What a WD-domain surface asks of a two-helix binder

The target is a WD domain, a G-beta repeat protein, from Ancylostoma.
Target sequence: MYCEFIDDKLLASSSNGFNGYGCEISIWDIRTRKLLRELRGHEGSVPCVAGLTQQVTLKKLLMSVSMDRSIRIWNIEDGGTLLLQRFSAIPE
Starting binder sequence: SKSEKKALERAILNLVVRTIANVARLIAGGSASGEKKKFAADTAKALLKIAKKFFKDKKKFKKALKSFKKVIKTKSKKDAKKLEKDLVDAYNSN
Everything that follows, structures and binding outcomes alike, was computed by scoring interfaces that a model had generated; none of it was measured.

Trial 1. The starting design served as the template, and the edit was phenylalanine in place of Leu8. Once it was introduced, the binder was predicted to become a much weaker binder. Leu8 sits on helix 1, where it had packed against the target's Leu61. The model gave no trustworthy placement for Phe8, so its new contacts can't be read. Perhaps the larger aromatic ring did not fit where leucine had. The template stayed as it was.

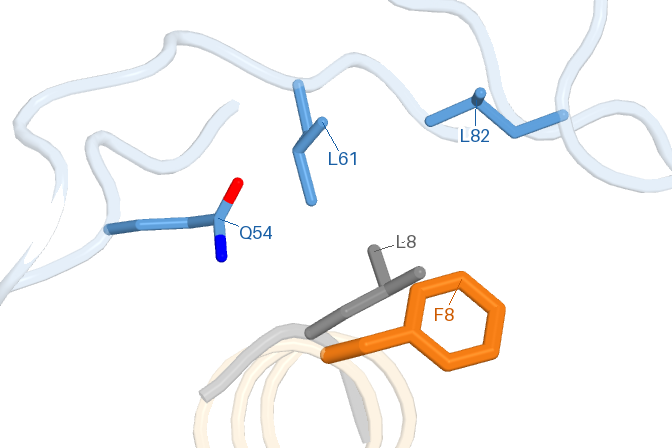
Phenylalanine in place of Leu8, laid onto the earlier design's pose, with the old side chain gray, the new one orange and the target's Gln54, Leu61 and Leu82 blue. Throughout, dashed lines are the polar contacts of just the one model drawn; a bond that most other predictions lack is treated as absent in the text.

Trial 2. The edit was alanine in place of Arg18. Carrying it, the binder was probably a far weaker binder than the template. Arg18, also on helix 1, had used its side chain to hydrogen-bond to the backbone of the target's Gly51. Alanine has no polar group to offer there, which may be the reason, though the variant's own pose was too uncertain to confirm it. The edit was dropped.

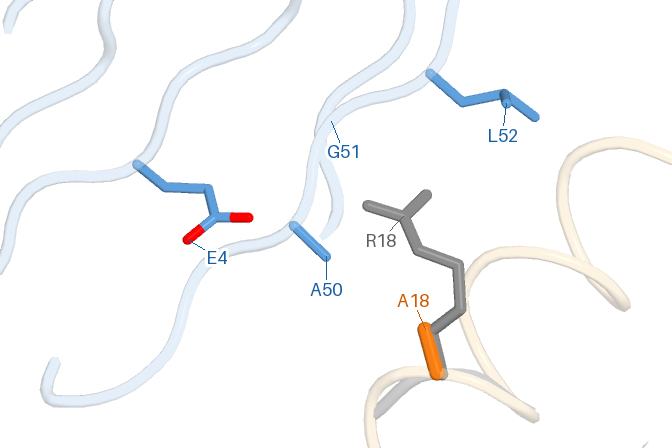
Alanine in place of Arg18, laid onto the earlier design's pose, with the target's Glu4, Ala50, Gly51 and Leu52.

Trial 3. Two edits came together: leucine in place of Asn14 and alanine in place of Leu47. The pair in the binder: likely a far poorer binder than the template. Asn14, on helix 1, had touched the target's Leu52; Leu47, on helix 2, had packed on Met63 and Ile71. Alanine is smaller and would fill less of that nonpolar spot, a possible cause. Still, the new contacts could not be resolved, and the two edits were not separated. Neither was kept.

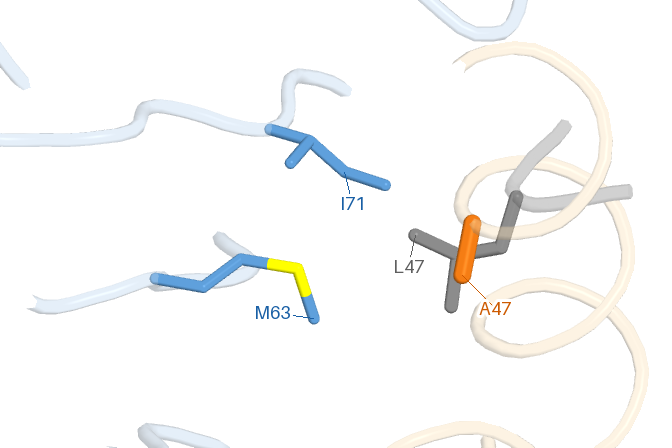
Alanine in place of Leu47, with the target's Met63 and Ile71.

Trial 4. The edits were leucine in place of Ser3 and isoleucine in place of Leu47. With both in the binder, binding to the target was expected to decrease relative to the template. Ser3, near the start of helix 1, had no lasting contact with the target, while Leu47 had its packing on Met63 and Ile71. Isoleucine is as nonpolar as leucine but branched differently, so shape might matter here. That is only a guess, since the model left the new arrangement unclear and either edit could be responsible. The template did not change.

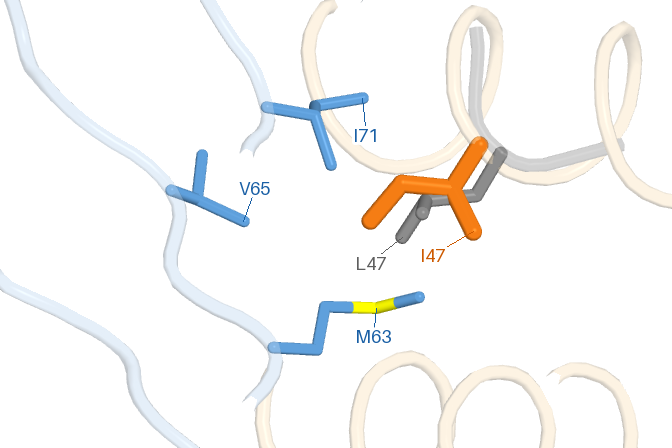
Isoleucine in place of Leu47, with the target's Met63, Val65 and Ile71.

Trial 5. Next came leucine in place of Ile12 and isoleucine in place of Val16, both on helix 1. Once they were introduced, the binder was predicted to become a weaker binder. Yet Leu12 still packed on the target's Ile73, and Ile16 still packed on Met63. Elsewhere, the binder's Ala7 gained contact with Val56, Arg18 formed a salt bridge with the target's Glu4, and Asn22 hydrogen-bonded to Tyr2; Ile50 lost its contact with Gln85. On balance these contacts do not explain the result. Both edits were set aside.

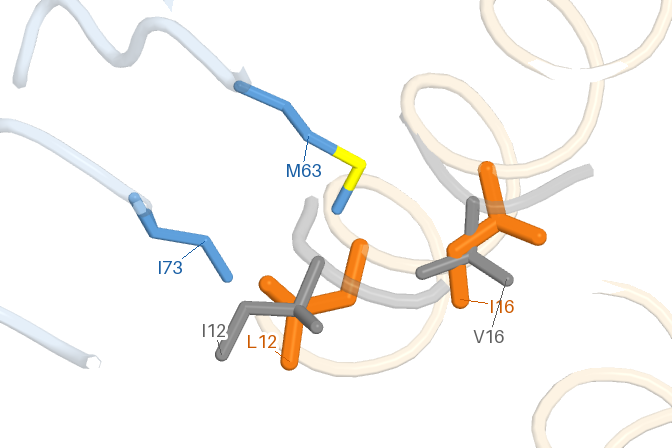
Leucine in place of Ile12 and isoleucine in place of Val16, with the target's Met63 and Ile73.

Trial 6. Back at the first position, the edit was lysine in place of Leu8. Carrying it, the binder was probably a weaker binder than the template. Leucine had offered the target's Leu61 a nonpolar partner; lysine brings a positive charge, which likely suits that neighbor less well. No dependable pose emerged for Lys8, so where it pointed is unknown. Leu8 remained in the template.

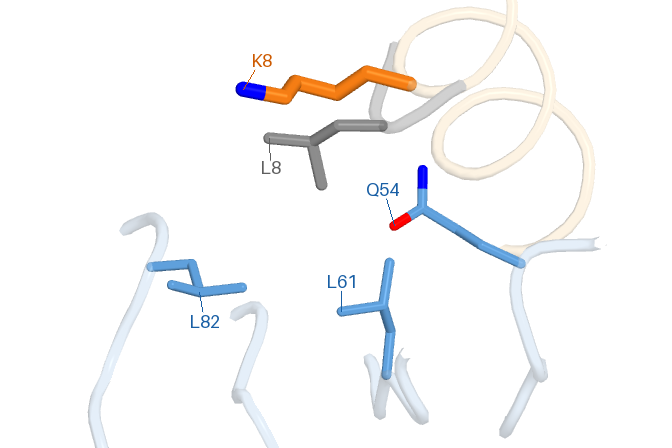
Lysine in place of Leu8, with the target's Gln54, Leu61 and Leu82.

Trial 7. The edit was arginine in place of Lys45, on helix 2. Arginine in the binder: likely a better binder than the template. Both side chains are long and positively charged, and both packed on the target's Ile90. The listed contacts were therefore the same before and after, and they do not tell us where the gain came from. Arg45 was carried forward into a new template.

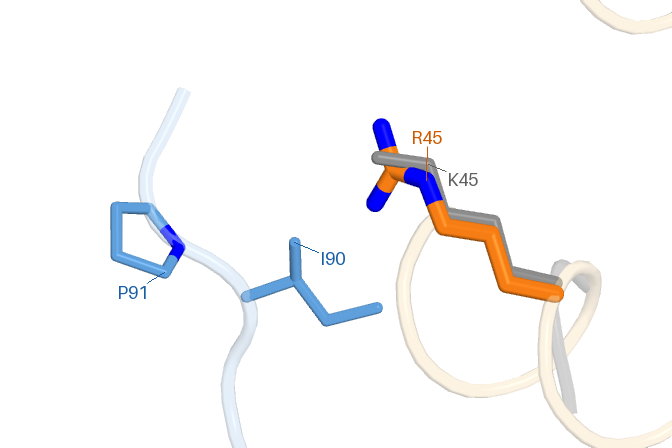
Arginine in place of Lys45, with the target's Ile90 and Pro91.

Trial 8. Two helix 1 edits followed: arginine in place of Ala11 and asparagine in place of Arg18. With both in the binder, binding to the target was expected to drop far below the template. Ala11 had packed on the target's Gln54, and Arg18 had held its hydrogen bond to the backbone of Gly51. A long, charged arginine may have been too big for the place of a small alanine, but the loss of Arg18 could equally be to blame. The modelled pose was too unsure to decide. Neither edit was kept.

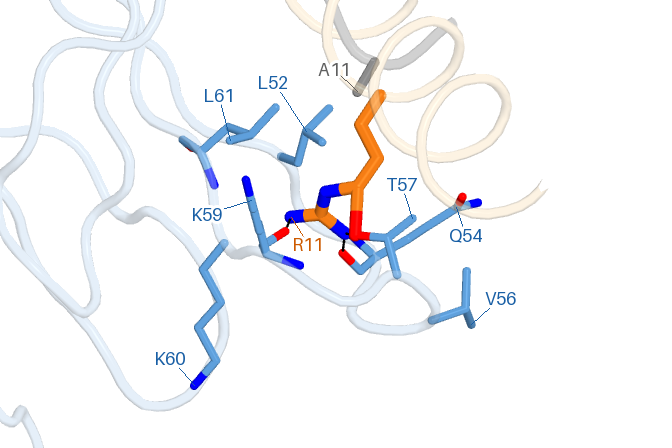
Arginine in place of Ala11, with the target's Leu52, Gln54, Val56, Thr57, Lys59, Lys60 and Leu61.

Trial 9. The edits were aspartate in place of Asn14 and asparagine in place of Arg45. Once they were introduced, the binder was predicted to become neither a tighter nor a weaker binder. Asp14 kept the contact with the target's Leu52, and Asn45 kept the one with Ile90, which fits a level result. Small effects that cancelled out can't be excluded. The template, with Asn14 and Arg45, stayed in place.

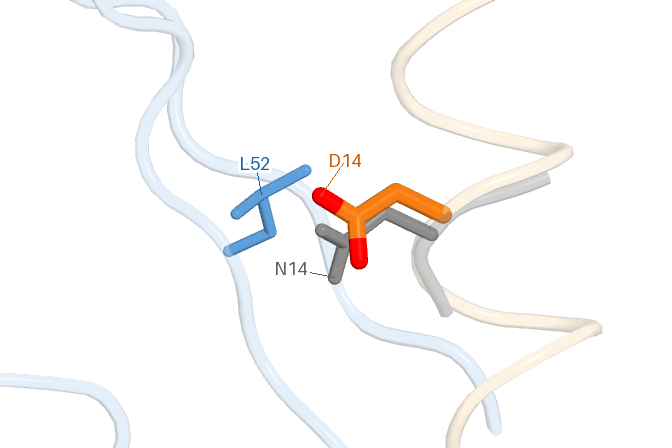
Aspartate in place of Asn14, with the target's Leu52.

Trial 10. Here the edits were isoleucine in place of Arg18 and glutamate in place of Asp42. Carrying both, the binder was probably a far weaker binder than the template. Asp42, on helix 2, had been busy: a salt bridge with the target's Arg69, packing on Phe87 and Ala89, and a side-chain hydrogen bond to the backbone of Ile90. Glutamate keeps the charge but is longer, which may have upset that arrangement. Isoleucine, for its part, could not replace Arg18's hydrogen bond. The pose was unreliable and the blame can't be divided. Both edits were left out.

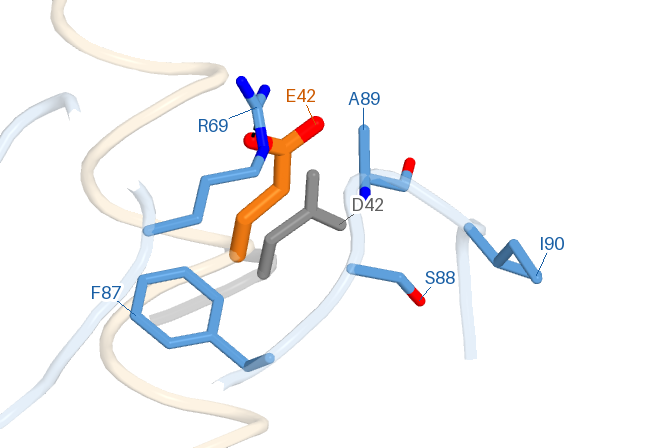
Glutamate in place of Asp42, with the target's Arg69, Phe87, Ser88, Ala89 and Ile90.

Trial 11. The edit was serine in place of Leu15. Serine in the binder: likely a far poorer binder than the template. Leu15 sits mid-helix 1 and had packed on four target residues: Ala50, Gly51, Leu52 and Met63. Serine is smaller and polar, so it probably could not supply the same nonpolar contact, although no firm pose was available to show it. Leu15 stayed.

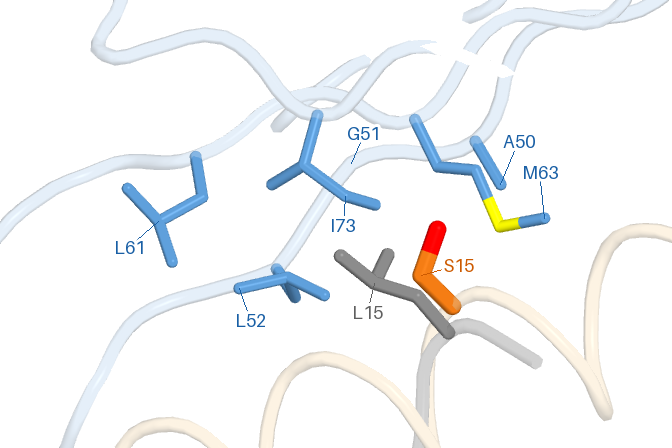
Serine in place of Leu15, with the target's Ala50, Gly51, Leu52, Leu61, Met63 and Ile73.

Trial 12. The edits were isoleucine in place of Leu8 and leucine in place of Ala11. With both in the binder, binding to the target was expected to decrease greatly relative to the template. In this template Leu8 made only light contact with the target's Gln54, Leu61 and Leu82, and Ala11 packed on Gln54. Leucine's extra bulk at position 11 is one possible reason; the changed shape at position 8 is another. The model could not place either new side chain with assurance. Neither edit went forward.

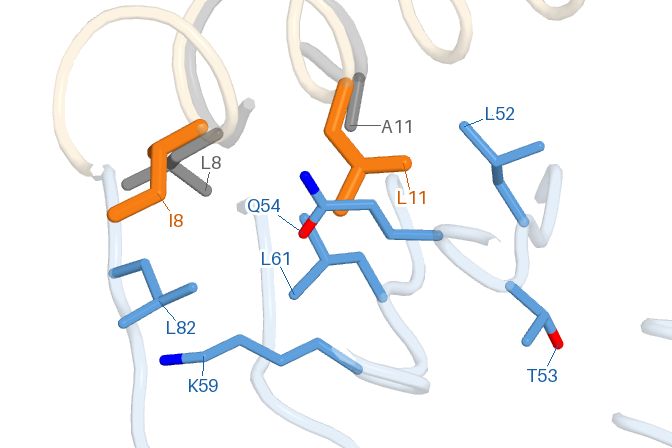
Leucine in place of Ala11 and isoleucine in place of Leu8, with the target's Leu52, Thr53, Gln54, Lys59, Leu61 and Leu82.

Trial 13. The edit was alanine in place of Lys38, on helix 2. Once it was introduced, the binder was predicted to become a far weaker binder. The side chain of Lys38 had hydrogen-bonded to the backbone of the target's Ile90. Ala38, short and nonpolar, held no lasting contact with the target, and the loss of that bond probably contributed. The binder's Val16 also lost its packing on Met63. Lys38 was retained.

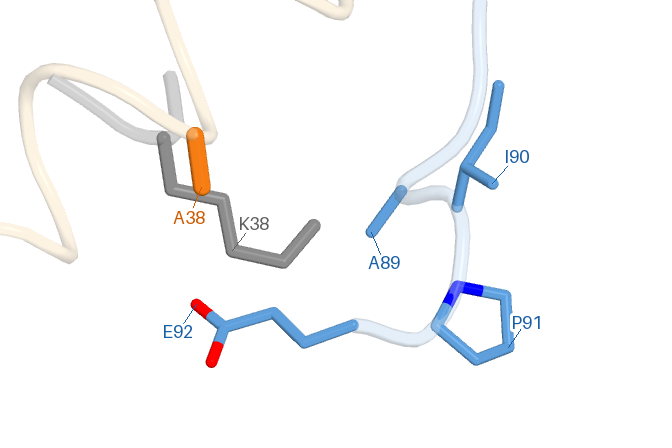
Alanine in place of Lys38, with the target's Ala89, Ile90, Pro91 and Glu92.

Trial 14. The edit was glutamine in place of Thr19, on helix 1. Carrying it, the binder was probably a stronger binder than the template. Thr19 had packed on the target's Met63; Gln19 packed on both Met63 and Ala50, perhaps because its side chain is longer. The binder's Ile50 also picked up Leu83, while Val16 lost Met63. Gln19 joined Arg45 in the new template.

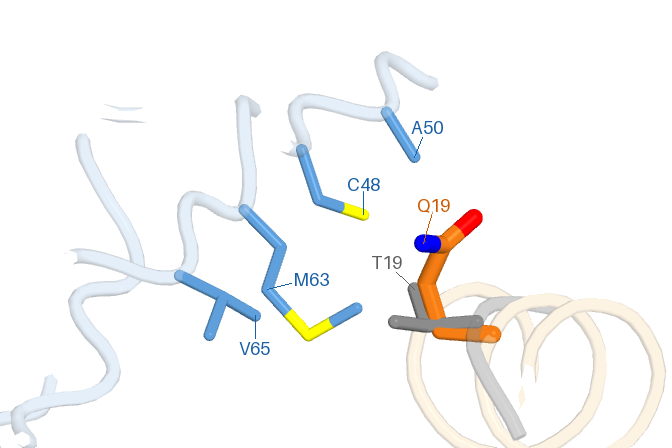
Glutamine in place of Thr19, with the target's Cys48, Ala50, Met63 and Val65.

Trial 15. The edits were aspartate in place of Ala7 and leucine in place of Asn14, both on helix 1. The pair in the binder: likely a better binder than the template. Ala7 had made only slight contact with the target's Gln54 and Thr57. Asp7 hydrogen-bonded to both, and to the backbone of Gln55, Val56 and Thr57, as a polar, charged side chain can. Leu14 kept its packing on Leu52. On helix 2, Lys49 gained packing on Gln85 and Lys53 a hydrogen bond to it. Against this, Arg18 and Lys38 lost their backbone hydrogen bonds, and Phe39 its contact with Arg69. Asp7 shows the clearest new contacts, but the pair was never split. Both edits entered the template.

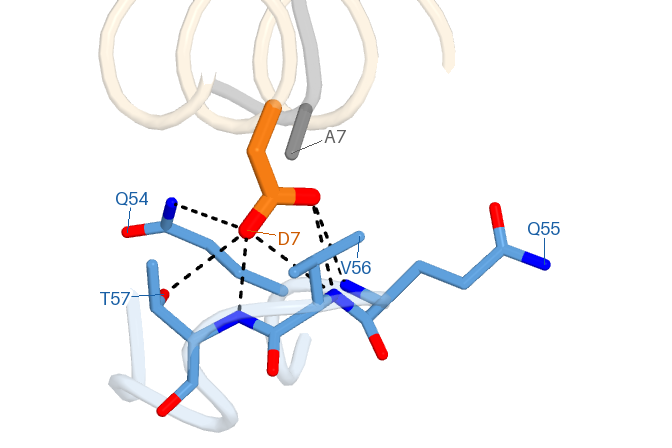
Aspartate in place of Ala7, with the target's Gln54, Gln55, Val56 and Thr57.

Trial 16. The edits were histidine in place of Ile12 and tyrosine in place of Leu14. With both in the binder, binding to the target was expected to fall far below the template. His12 still touched the target's Ile73 and Tyr14 still touched Leu52, but the whole pose shifted. Gln19 gained a hydrogen bond to the backbone of Cys48 and packing on Cys48 and Val49. Meanwhile Leu8 lost Leu61, and Phe39 lost Val65 and Phe87. Those lost nonpolar contacts may account for the drop, whichever edit caused the shift. The template was unchanged.

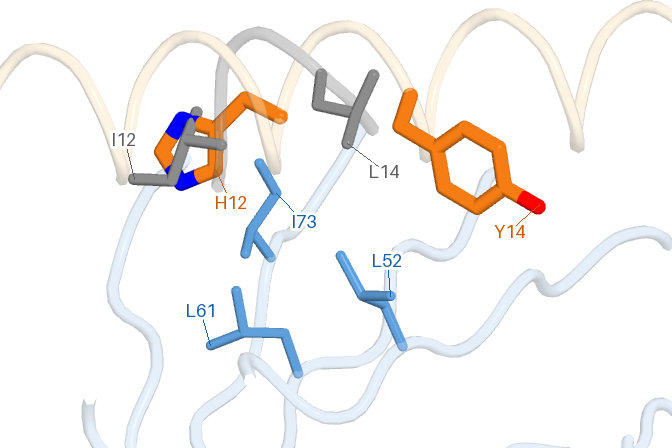
Histidine in place of Ile12 and tyrosine in place of Leu14, with the target's Leu52, Leu61 and Ile73.

Trial 17. The edit was alanine in place of Ile50, on helix 2. Once it was introduced, the binder was predicted to become a far weaker binder. Ile50 had packed on the target's Ile71, Leu83 and Gln85. Alanine is much smaller and probably left that area poorly filled, though its pose was not settled enough to check. Ile50 stayed.

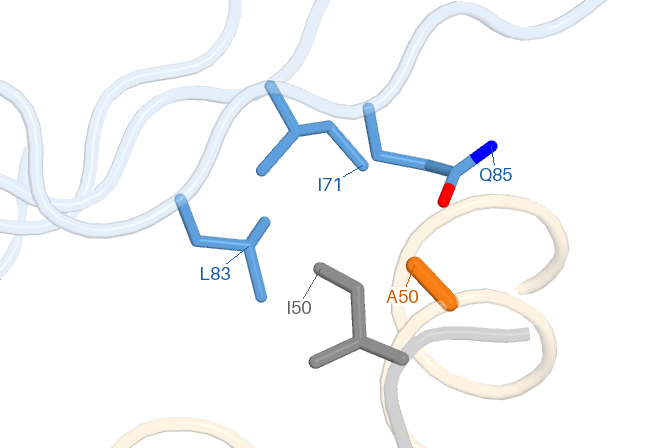
Alanine in place of Ile50, with the target's Ile71, Leu83 and Gln85.

The overall best was the template set in Trial 15, with Asp7, Leu14, Gln19 and Arg45. It was predicted to bind far more strongly than the starting design. In its modelled interface, Arg45 also formed a salt bridge with the target's Glu92.
Final binder sequence: SKSEKKDLERAILLLVVRQIANVARLIAGGSASGEKKKFAADTARALLKIAKKFFKDKKKFKKALKSFKKVIKTKSKKDAKKLEKDLVDAYNSN

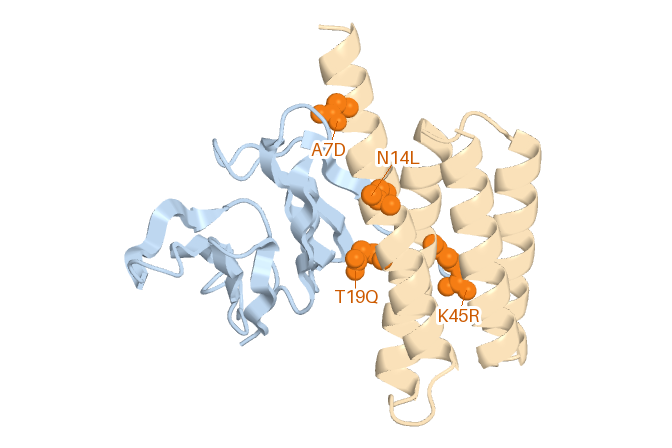
The whole final complex, with the target pale blue, the binder pale orange and the side chains that differ from the start shown as orange spheres.

So what did this target want? The predictions favored a nonpolar core shared by both helices. Leu15 and Ile50 had the clearest support, since a small replacement alone at either was heavily penalized. Leu8 belonged there too: phenylalanine and lysine each failed alone, and isoleucine failed in a pair. Leu47 looked similar, but only from paired edits. Ile12 is best left alone, with the same caution.

Around that core, polar side chains paid off where they had partners. Aspartate at position 7 suited the loop from Gln54 to Thr57, glutamine at 19 suited Ala50 and Met63, and arginine at 45 was preferred to lysine. Asp42 faced Arg69, and its one replacement lost in a pair. Lys38 and Arg18 should be kept: alanine alone was costly at each, even though the best design no longer showed their hydrogen bonds. Position 14 accepted leucine in a winning pair. The predictions advise against bulk at Ala11, though only paired edits tested it, and against shrinking the large nonpolar residues that fill the center.